# Varying a nanobody against a DUF397 protein

The target is a DUF397 domain-containing protein from Bacteroidota: MCTPTVIARKGNIAVTQCVNCKMVNIWNKSILISFTFSQFSSFVDVTSELEFDDYLESSPGGEEIVVLATPYPDISLVFTREEWYNFFAALAEATYMQEIYRMVHS

The starting binder is a nanobody: EVQLVESGGGLVQPGGSLTLSCAASGSTSGIIVMAWYRQAPGKKRELVAGITPDGRAIYMDSVKGRFTISRDNAKNSVYLQMNSLRAEDTAVYYCAALKPLDYESPNARLYWGQGTLVTVSS

Backbone model:
Amino acid sequence: MCTPTVIARKGNIAVTQCVNCKMVNIWNKSILISFTFSQFSSFVDVTSELEFDDYLESSPGGEEIVVLATPYPDISLVFTREEWYNFFAALAEATYMQEIYRMVHS
Amino acid sequence: EVQLVESGGGLVQPGGSLTLSCAASGSTSGIIVMAWYRQAPGKKRELVAGITPDGRAIYMDSVKGRFTISRDNAKNSVYLQMNSLRAEDTAVYYCAALKPLDYESPNARLYWGQGTLVTVSS
Repeated sequence: MCTPTVIARKGNIAVTQCVNCKMVNIWNKSILISFTFSQFSSFVDVTSELEFDDYLESSPGGEEIVVLATPYPDISLVFTREEWYNFFAALAEATYMQEIYRMVHS
Repeated sequence: EVQLVESGGGLVQPGGSLTLSCAASGSTSGIIVMAWYRQAPGKKRELVAGITPDGRAIYMDSVKGRFTISRDNAKNSVYLQMNSLRAEDTAVYYCAALKPLDYESPNARLYWGQGTLVTVSS
């Protein structure tokens, strides 16, 4: 039975996983992005070297934002600086909590 | 950089209690998960308990109901209340803290304390 567990939470971001289904979900308001464990690990690895200031753009409202590609070519995530921090703090928490859950169930 | 200092270890009788404390100092802003690990002689280091910034705790099965992890975010400190101690709880206990490398990078690092010895012996 797949029972999701919250493994991280920061601002509007929540990360859940189901160990039986081997799926990770990132919840961000109206957006839900689903990953296998392998896809989530790859996403974290690929994004680990990104810096907010290296990819700055202006939103239609004039805010500094960054556009982050997802595995879905036609869907991108848009972040302000605070949203960027919260997103990646949540991913860091999630990655470590995955390790913790593996340790306690071994 | 983050420095973690554990305290509260010592010699205790079986069935006794100890409270371990760990204080983080240095660049402590942004610490996320804090945890306790332990390592008994001849054994690999194992997770005992972890706690998230919002207070969600997780425990290894052998300590559930006996140990309680808590944290004080204002003091950047984490605690482990150990009750009903047994000989198999004898180990060096290590504090760990996960922190992003900086506010704009996705990377995070796990920092370790030097350890505090807990001996459960009659």

Every structure and outcome here comes from computation, and none has been measured in an experiment. Residues are numbered sequentially along each chain, not by an antibody scheme.

The site on the target is mostly helical. One stretch runs from Arg81 to Val104 and presents the acidic Glu93 alongside Tyr96, Met97 and Ile100. Nearby lie the segment from Thr47 to Asp53 and a strand bearing Val6.

## Around the target's Glu93 and Tyr96

The first trial puts methionine in place of Arg56 in the binder's CDR2. The arginine forms a salt bridge with the target's Glu93 and a hydrogen bond to its Val6 backbone, despite lying near its Arg9. Given this mutation, the variant is expected to fall far short of the starting design in binding. No reliable pose emerges, probably because methionine can supply neither polar interaction.

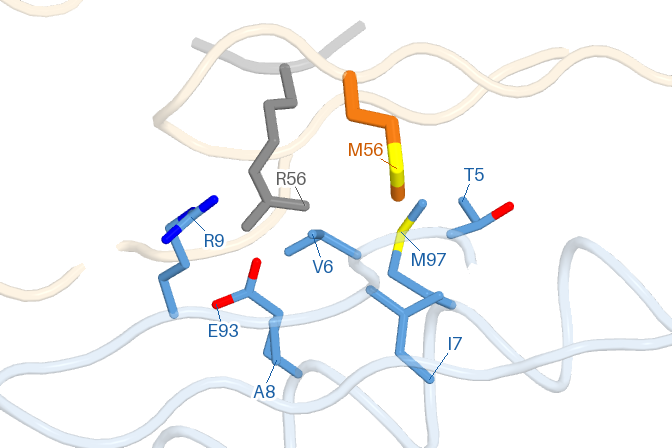
Methionine in place of Arg56 near the target's Val6, Arg9 and Glu93, with the old side chain gray, the new one orange and target residues blue. Each close-up shows one of several predicted models, with close polar atoms joined by dashes; the description keeps to bonds found in a majority of the models.

Next comes aspartate in place of Leu110, a CDR3 residue resting against the target's Tyr96. The predicted effect is a looser hold. The variant cannot be placed with confidence, and a charged carboxylate is presumably a poor partner for the aromatic ring that leucine covers.

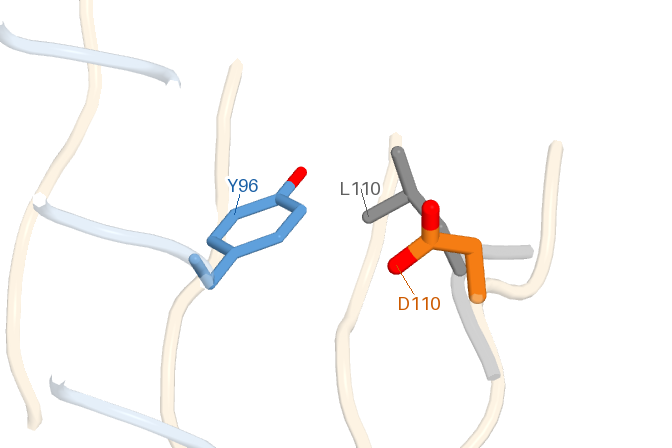
Aspartate in place of Leu110, with the target's Tyr96.

Methionine in place of Val33 lengthens a CDR1 side chain nestled among the target's Glu93, Tyr96 and Met97. In the prediction, this seems to hurt binding badly. With no dependable pose to inspect, the likeliest explanation is that the space fits only a compact residue.

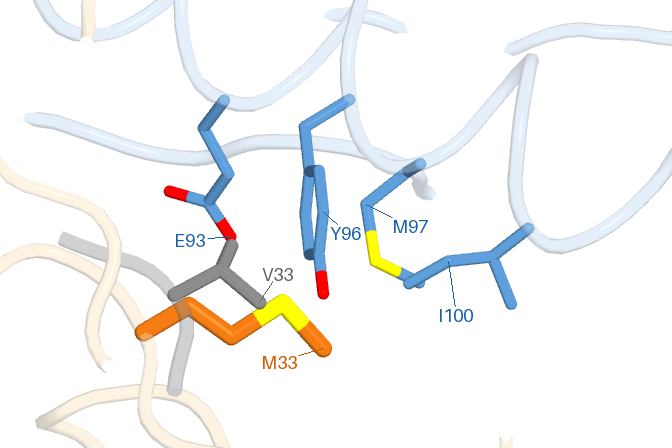
Methionine in place of Val33, with the target's Glu93, Tyr96 and Met97.

Consider two CDR3 mutations together: glycine in place of Leu98, which lies against the target's Tyr96, and methionine in place of Ser105, which grazes its Ser48, Leu50 and Glu51. The pair greatly worsens predicted binding and leaves the pose uncertain. Uncovering the tyrosine may be costly, though this trial cannot separate the two effects.

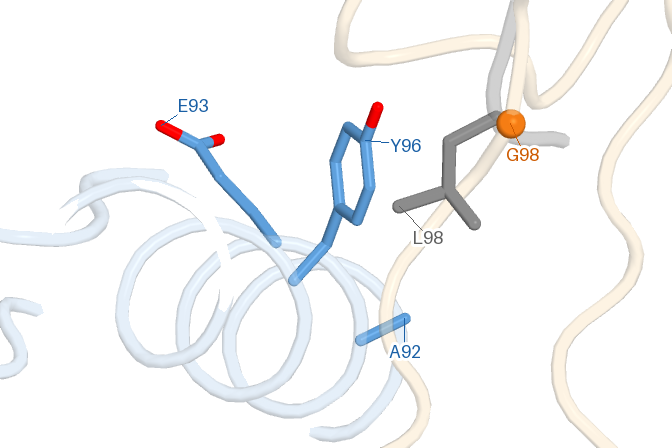
Glycine in place of Leu98, overlaid on the earlier design's pose, with the target's Ala92, Glu93 and Tyr96.

Aspartate in place of Pro53 adds a charge where CDR2 only brushes the target's Glu93. From what the model says, this likely has little effect on binding, and proline stays. The aspartate forms a salt bridge with the target's Lys10 but also sits near Glu93, so attraction and repulsion may cancel.

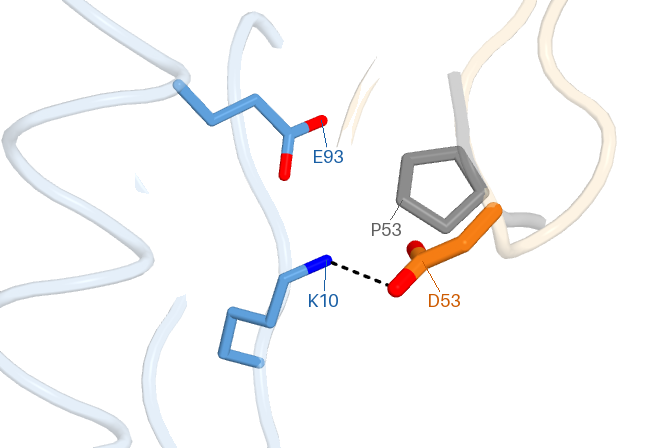
Aspartate in place of Pro53, with the target's Lys10 and Glu93.

## CDR3 beside the target's Ser48

Tryptophan in place of Ser105 brings bulk to a binder position in faint contact with the target's Ser48, Leu50 and Glu51. The variant is expected to roughly equal the best design so far, still the starting one, and is not kept. It docks differently, with the tryptophan against the target's Pro4 and Val6, so the tie does not show that the original pose has room for the ring.

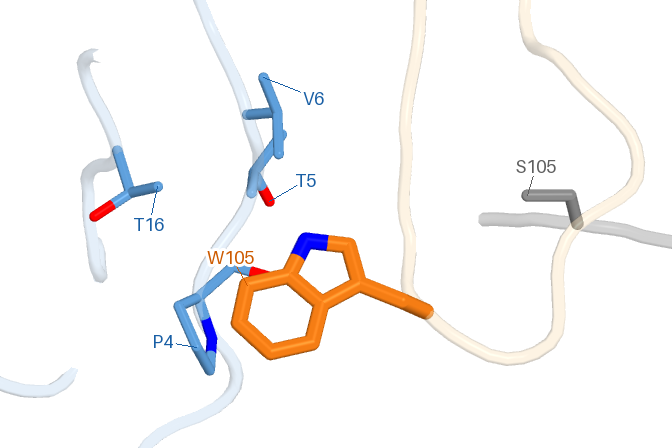
Tryptophan in place of Ser105, with the old binder overlaid on the new pose beside the target's Pro4 and Val6.

The next trial combines glycine in place of Pro106 with aspartate in place of Asn107. The binder's proline sits against the target's Thr47, Ser48 and Phe88, while its asparagine touches that serine and hydrogen-bonds to its backbone. The modelled hold is far looser, with no trustworthy pose. Lost packing, a floppier loop and added charge could each contribute.

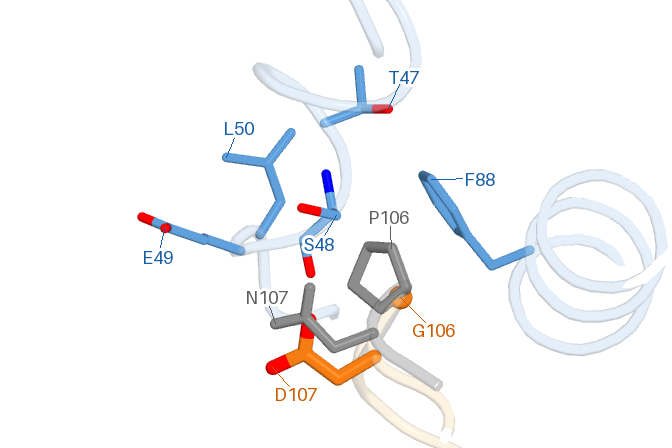
Glycine in place of Pro106 and aspartate in place of Asn107, with the target's Thr47, Ser48 and Phe88.

## CDR1 and CDR2 along the helical face

Leucine in place of Ile32 moves a side-chain branch where CDR1 meets the target's Ala89 and Glu93. This seems to help predicted binding, and the variant becomes the best design so far. Leucine touches the same residues, while the binder's Glu104 gains packing against the target's Trp84. Its shape may fit better, but the local contacts do not explain the gain.

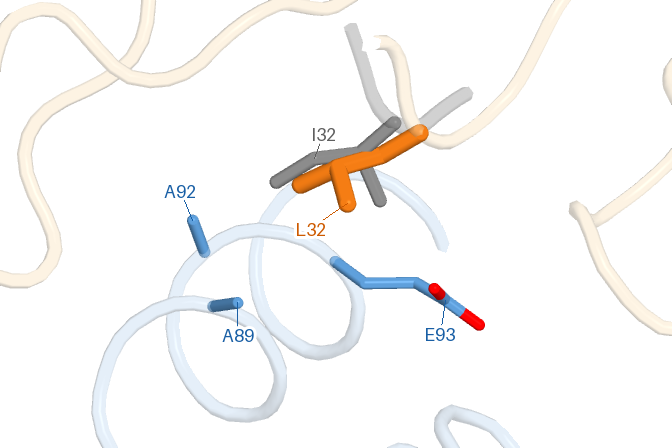
Leucine in place of Ile32, with the target's Ala89, Ala92 and Glu93.

Now consider valine in place of Ile58 together with serine in place of Asp102. The CDR2 isoleucine lies on the target's Ile100, Tyr101 and Val104, whereas the CDR3 aspartate has no consistent partner. The pair improves computed binding, and both mutations are carried forward alongside Leu32.

Valine keeps the same hydrophobic partners, and serine lightly touches the target's Glu51. In CDR3, Pro100 now meets the target's Tyr85, Pro106 reaches its Leu50, and Glu104 makes a backbone-to-backbone hydrogen bond with its Phe52. The binder's Leu32 and Glu104 lose their packing against the target's Glu93 and Trp84, respectively. Removing a negative charge near an acidic segment may let the loop settle, but neither mutation can be credited alone.

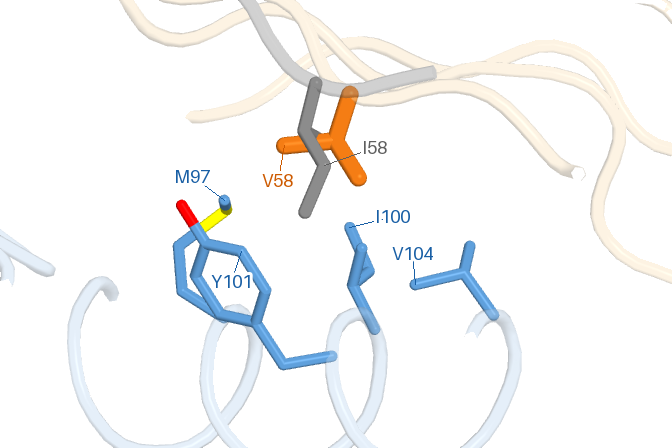
Valine in place of Ile58, with the target's Ile100, Tyr101 and Val104.

Lysine in place of Leu32 and tyrosine in place of Thr52 alter binder residues that touch the target's Ala89 and Met97, respectively. According to the model, they likely diminish binding sharply. The pose is unresolved; a charge against alanine or a bulky ring against methionine could be responsible.

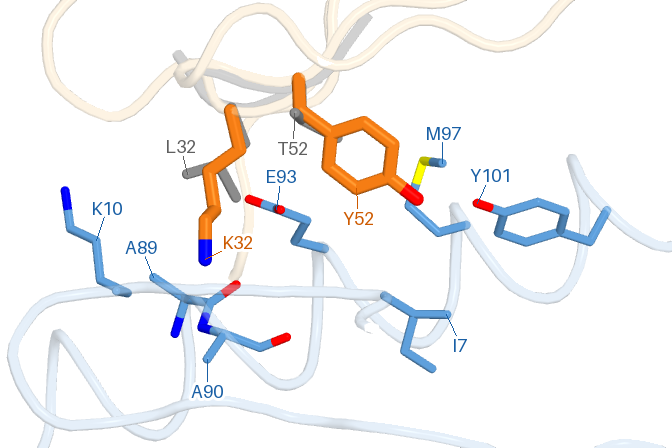
Lysine in place of Leu32 and tyrosine in place of Thr52, overlaid on the earlier design's pose, with the target's Ala89, Glu93 and Met97.

Tyrosine in place of Arg56 revisits the binder's link to the target's Glu93 and Val6 backbone. This variant is expected to bind far less well than the best design so far, and it finds no convincing pose. Tyrosine can donate a hydrogen bond but, like methionine, is uncharged, which suggests that the salt bridge matters.

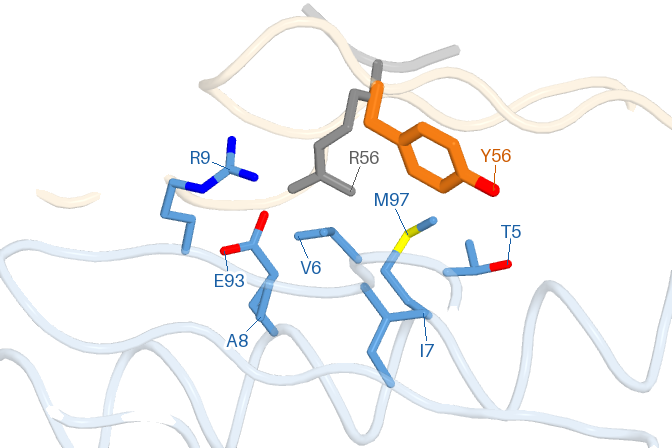
Tyrosine in place of Arg56, with the target's Val6, Arg9 and Glu93.

## CDR2 and CDR3 across the site

Aspartate in place of Asn107 now comes alone, at the binder's contact with the target's Ser48. The predicted hold is much looser. The nanobody shifts to another pose, in which the aspartate just skims the target's Val6 and Arg9. A negative charge is plausibly unwelcome at the original location, near the target's acidic Glu51 and Asp53.

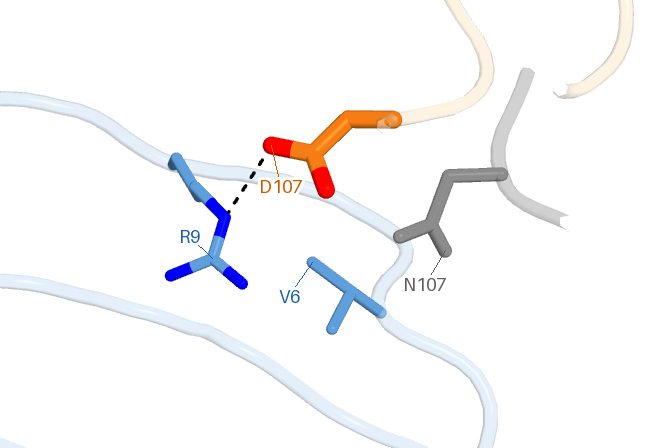
Aspartate in place of Asn107, with the old binder overlaid on the new pose beside the target's Val6 and Arg9.

In CDR2, valine in place of Thr52 and serine in place of Arg56 change the residue on the target's Met97 and the one bridging its Glu93 and Val6. Modelled binding seems to suffer heavily. In a different pose, valine grazes the target's Met103 and serine has no stable partner. The earlier trials suggest that losing arginine would suffice, so valine's own effect remains unknown.

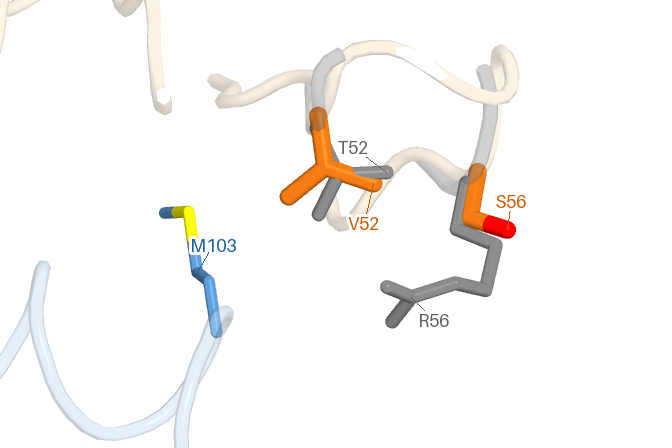
Valine in place of Thr52 and serine in place of Arg56, with the old binder overlaid on the new pose beside the target's Met103.

Take valine in place of Leu32, next to the target's Ala89, with tryptophan in place of Glu104. This CDR3 glutamate forms a salt bridge with the target's Arg81, rests on its Phe52, and makes backbone hydrogen bonds with its Phe52 and Trp84, although the target's Glu51 and Asp53 are close. Predicted binding is far worse, and no clear pose results. Disrupting that network is a plausible cause, but the valine may share the blame.

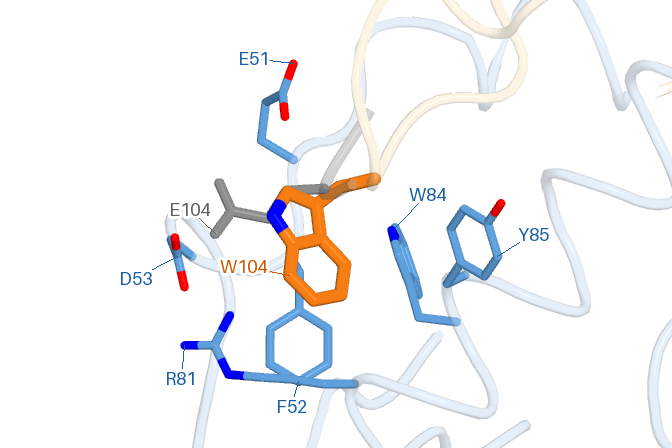
Tryptophan in place of Glu104, with the target's Phe52, Arg81 and Trp84.

Tryptophan in place of Val58 enlarges the CDR2 contact with the target's Ile100, Tyr101 and Val104. The model indicates that this likely weakens binding greatly, and it offers no secure pose. Since both isoleucine and valine fit here, the large ring is probably too much for the space.

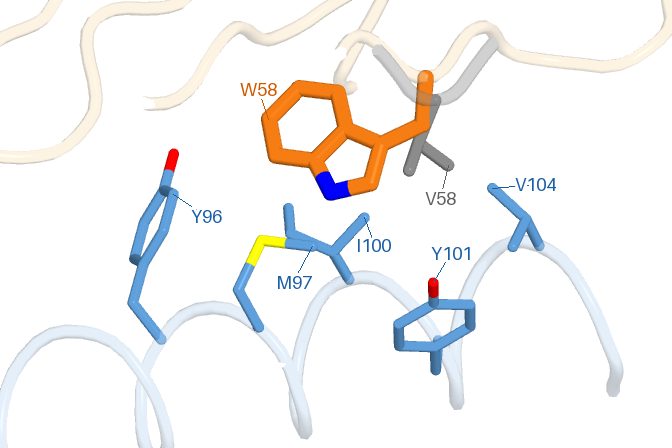
Tryptophan in place of Val58, with the target's Ile100, Tyr101 and Val104.

## CDR3 between the target's Ser48 and Tyr85

Leucine in place of Asn107 exchanges the binder's amide, hydrogen-bonded to the target's Ser48 backbone, for a hydrocarbon of similar size. Given this mutation, the variant is expected to surpass the best design so far in binding, and it is carried forward. Leucine stays against the serine without the hydrogen bond, while the binder's Pro106 and Arg56 gain packing against the target's Thr47 and Val6, respectively. Taken with the aspartate result, this suggests that uncharged packing matters more here than the hydrogen bond.

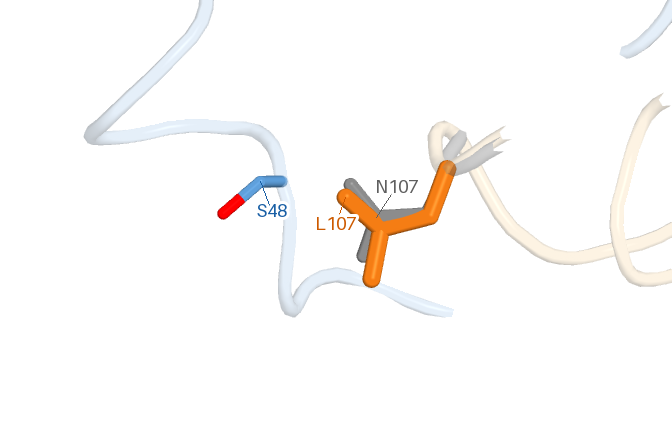
Leucine in place of Asn107, with the target's Ser48.

Isoleucine in place of Pro106 changes the neighboring binder residue, which is tucked against the target's Thr47, Ser48, Leu50 and Phe88. The computed hold is far looser, and the placement is unreliable. Hydrophobicity alone is apparently not enough, and proline's compact ring may also set the loop's shape.

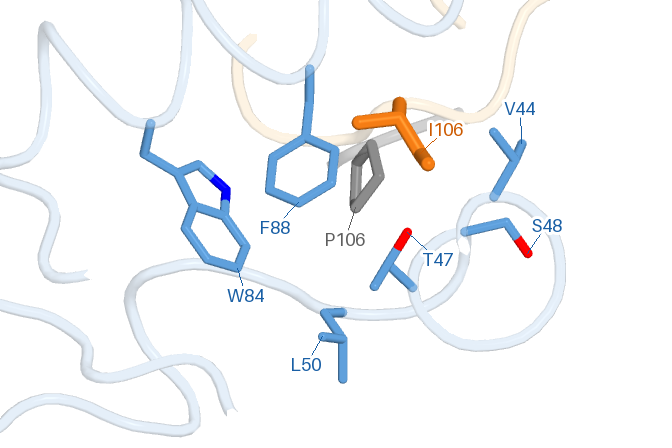
Isoleucine in place of Pro106, with the target's Thr47, Ser48, Leu50 and Phe88.

Glycine in place of Asp54 and methionine in place of Glu104 remove two binder acids. The first lies near the target's Glu93, and the second lies near its Asp53 while engaging its Arg81, Phe52 and Trp84. The pair seems to hurt predicted binding severely, leaving no credible pose. Any relief of repulsion is presumably outweighed by the lost salt bridge, glycine's flexibility, or both.

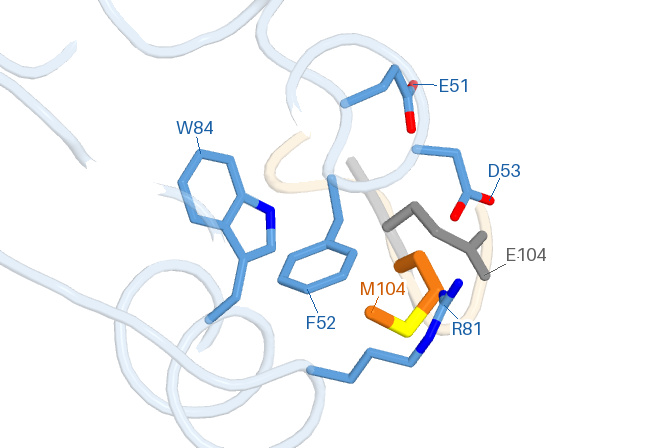
Methionine in place of Glu104, with the target's Phe52, Asp53, Arg81 and Trp84.

Consider leucine in place of Pro100, where CDR3 leans on the target's Tyr85. This worsens predicted binding and is not kept. Leucine retains the tyrosine contact and reaches the target's Ala89. Elsewhere, the binder's Leu98 meets the target's Ala92, but the binder's Pro106 leaves the target's Thr47. The added contacts may not make up for a less rigid loop.

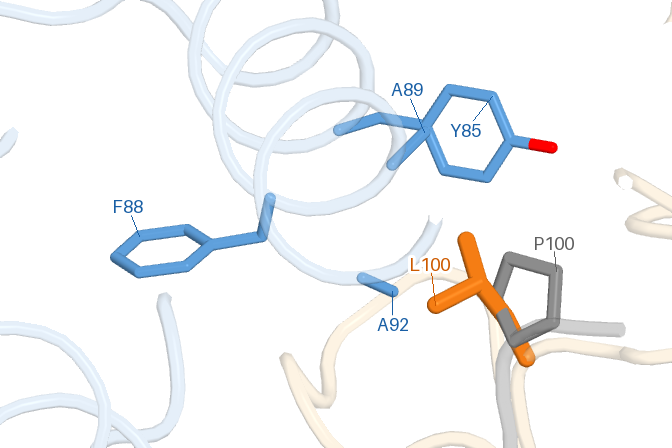
Leucine in place of Pro100, with the target's Tyr85, Ala89 and Ala92.

## The whole interface

The best design overall carries leucine in place of Ile32, valine in place of Ile58, serine in place of Asp102 and leucine in place of Asn107. It is predicted to bind far better than the starting design, and its interface is modelled with confidence.

Its sequence is: EVQLVESGGGLVQPGGSLTLSCAASGSTSGILVMAWYRQAPGKKRELVAGITPDGRAVYMDSVKGRFTISRDNAKNSVYLQMNSLRAEDTAVYYCAALKPLSYESPLARLYWGQGTLVTVSS

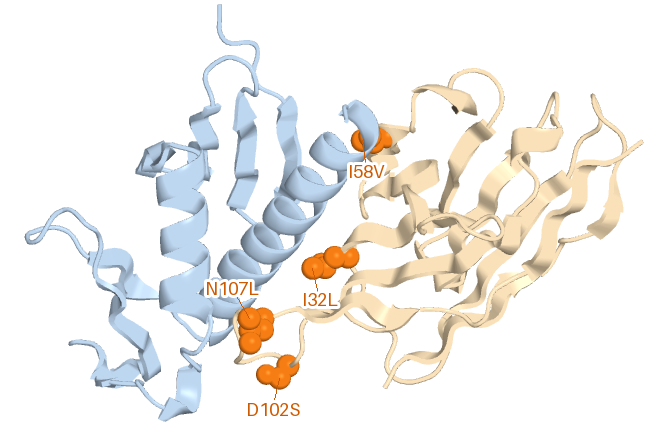
The whole final complex, with the target pale blue, the binder pale orange and the side chains that differ from the start as orange spheres.

The predictions favor a binder with two charged anchors. Arg56 links the target's Glu93 and Val6 backbone, and every replacement tried fares far worse. Glu104 pairs with the target's Arg81, though its importance is less certain because it is only ever changed alongside another residue.

Along the helical face, they favor nonpolar side chains of modest size: leucine at binder position 32, valine at 33, valine or isoleucine at 58, and leucines at 98 and 110 against the target's Tyr96. The binder's framework residues Tyr37 and Leu47, and Tyr103 in CDR3, also contact the target but are untested. Elsewhere in CDR3, the predictions favor prolines at 100 and 106, leucine at 107 and possibly a neutral residue at 102.

They disfavor added bulk at binder positions 33 and 58, negative charge at 107 and 110, and trading either CDR3 proline for a larger hydrophobic residue, even one that makes new contacts.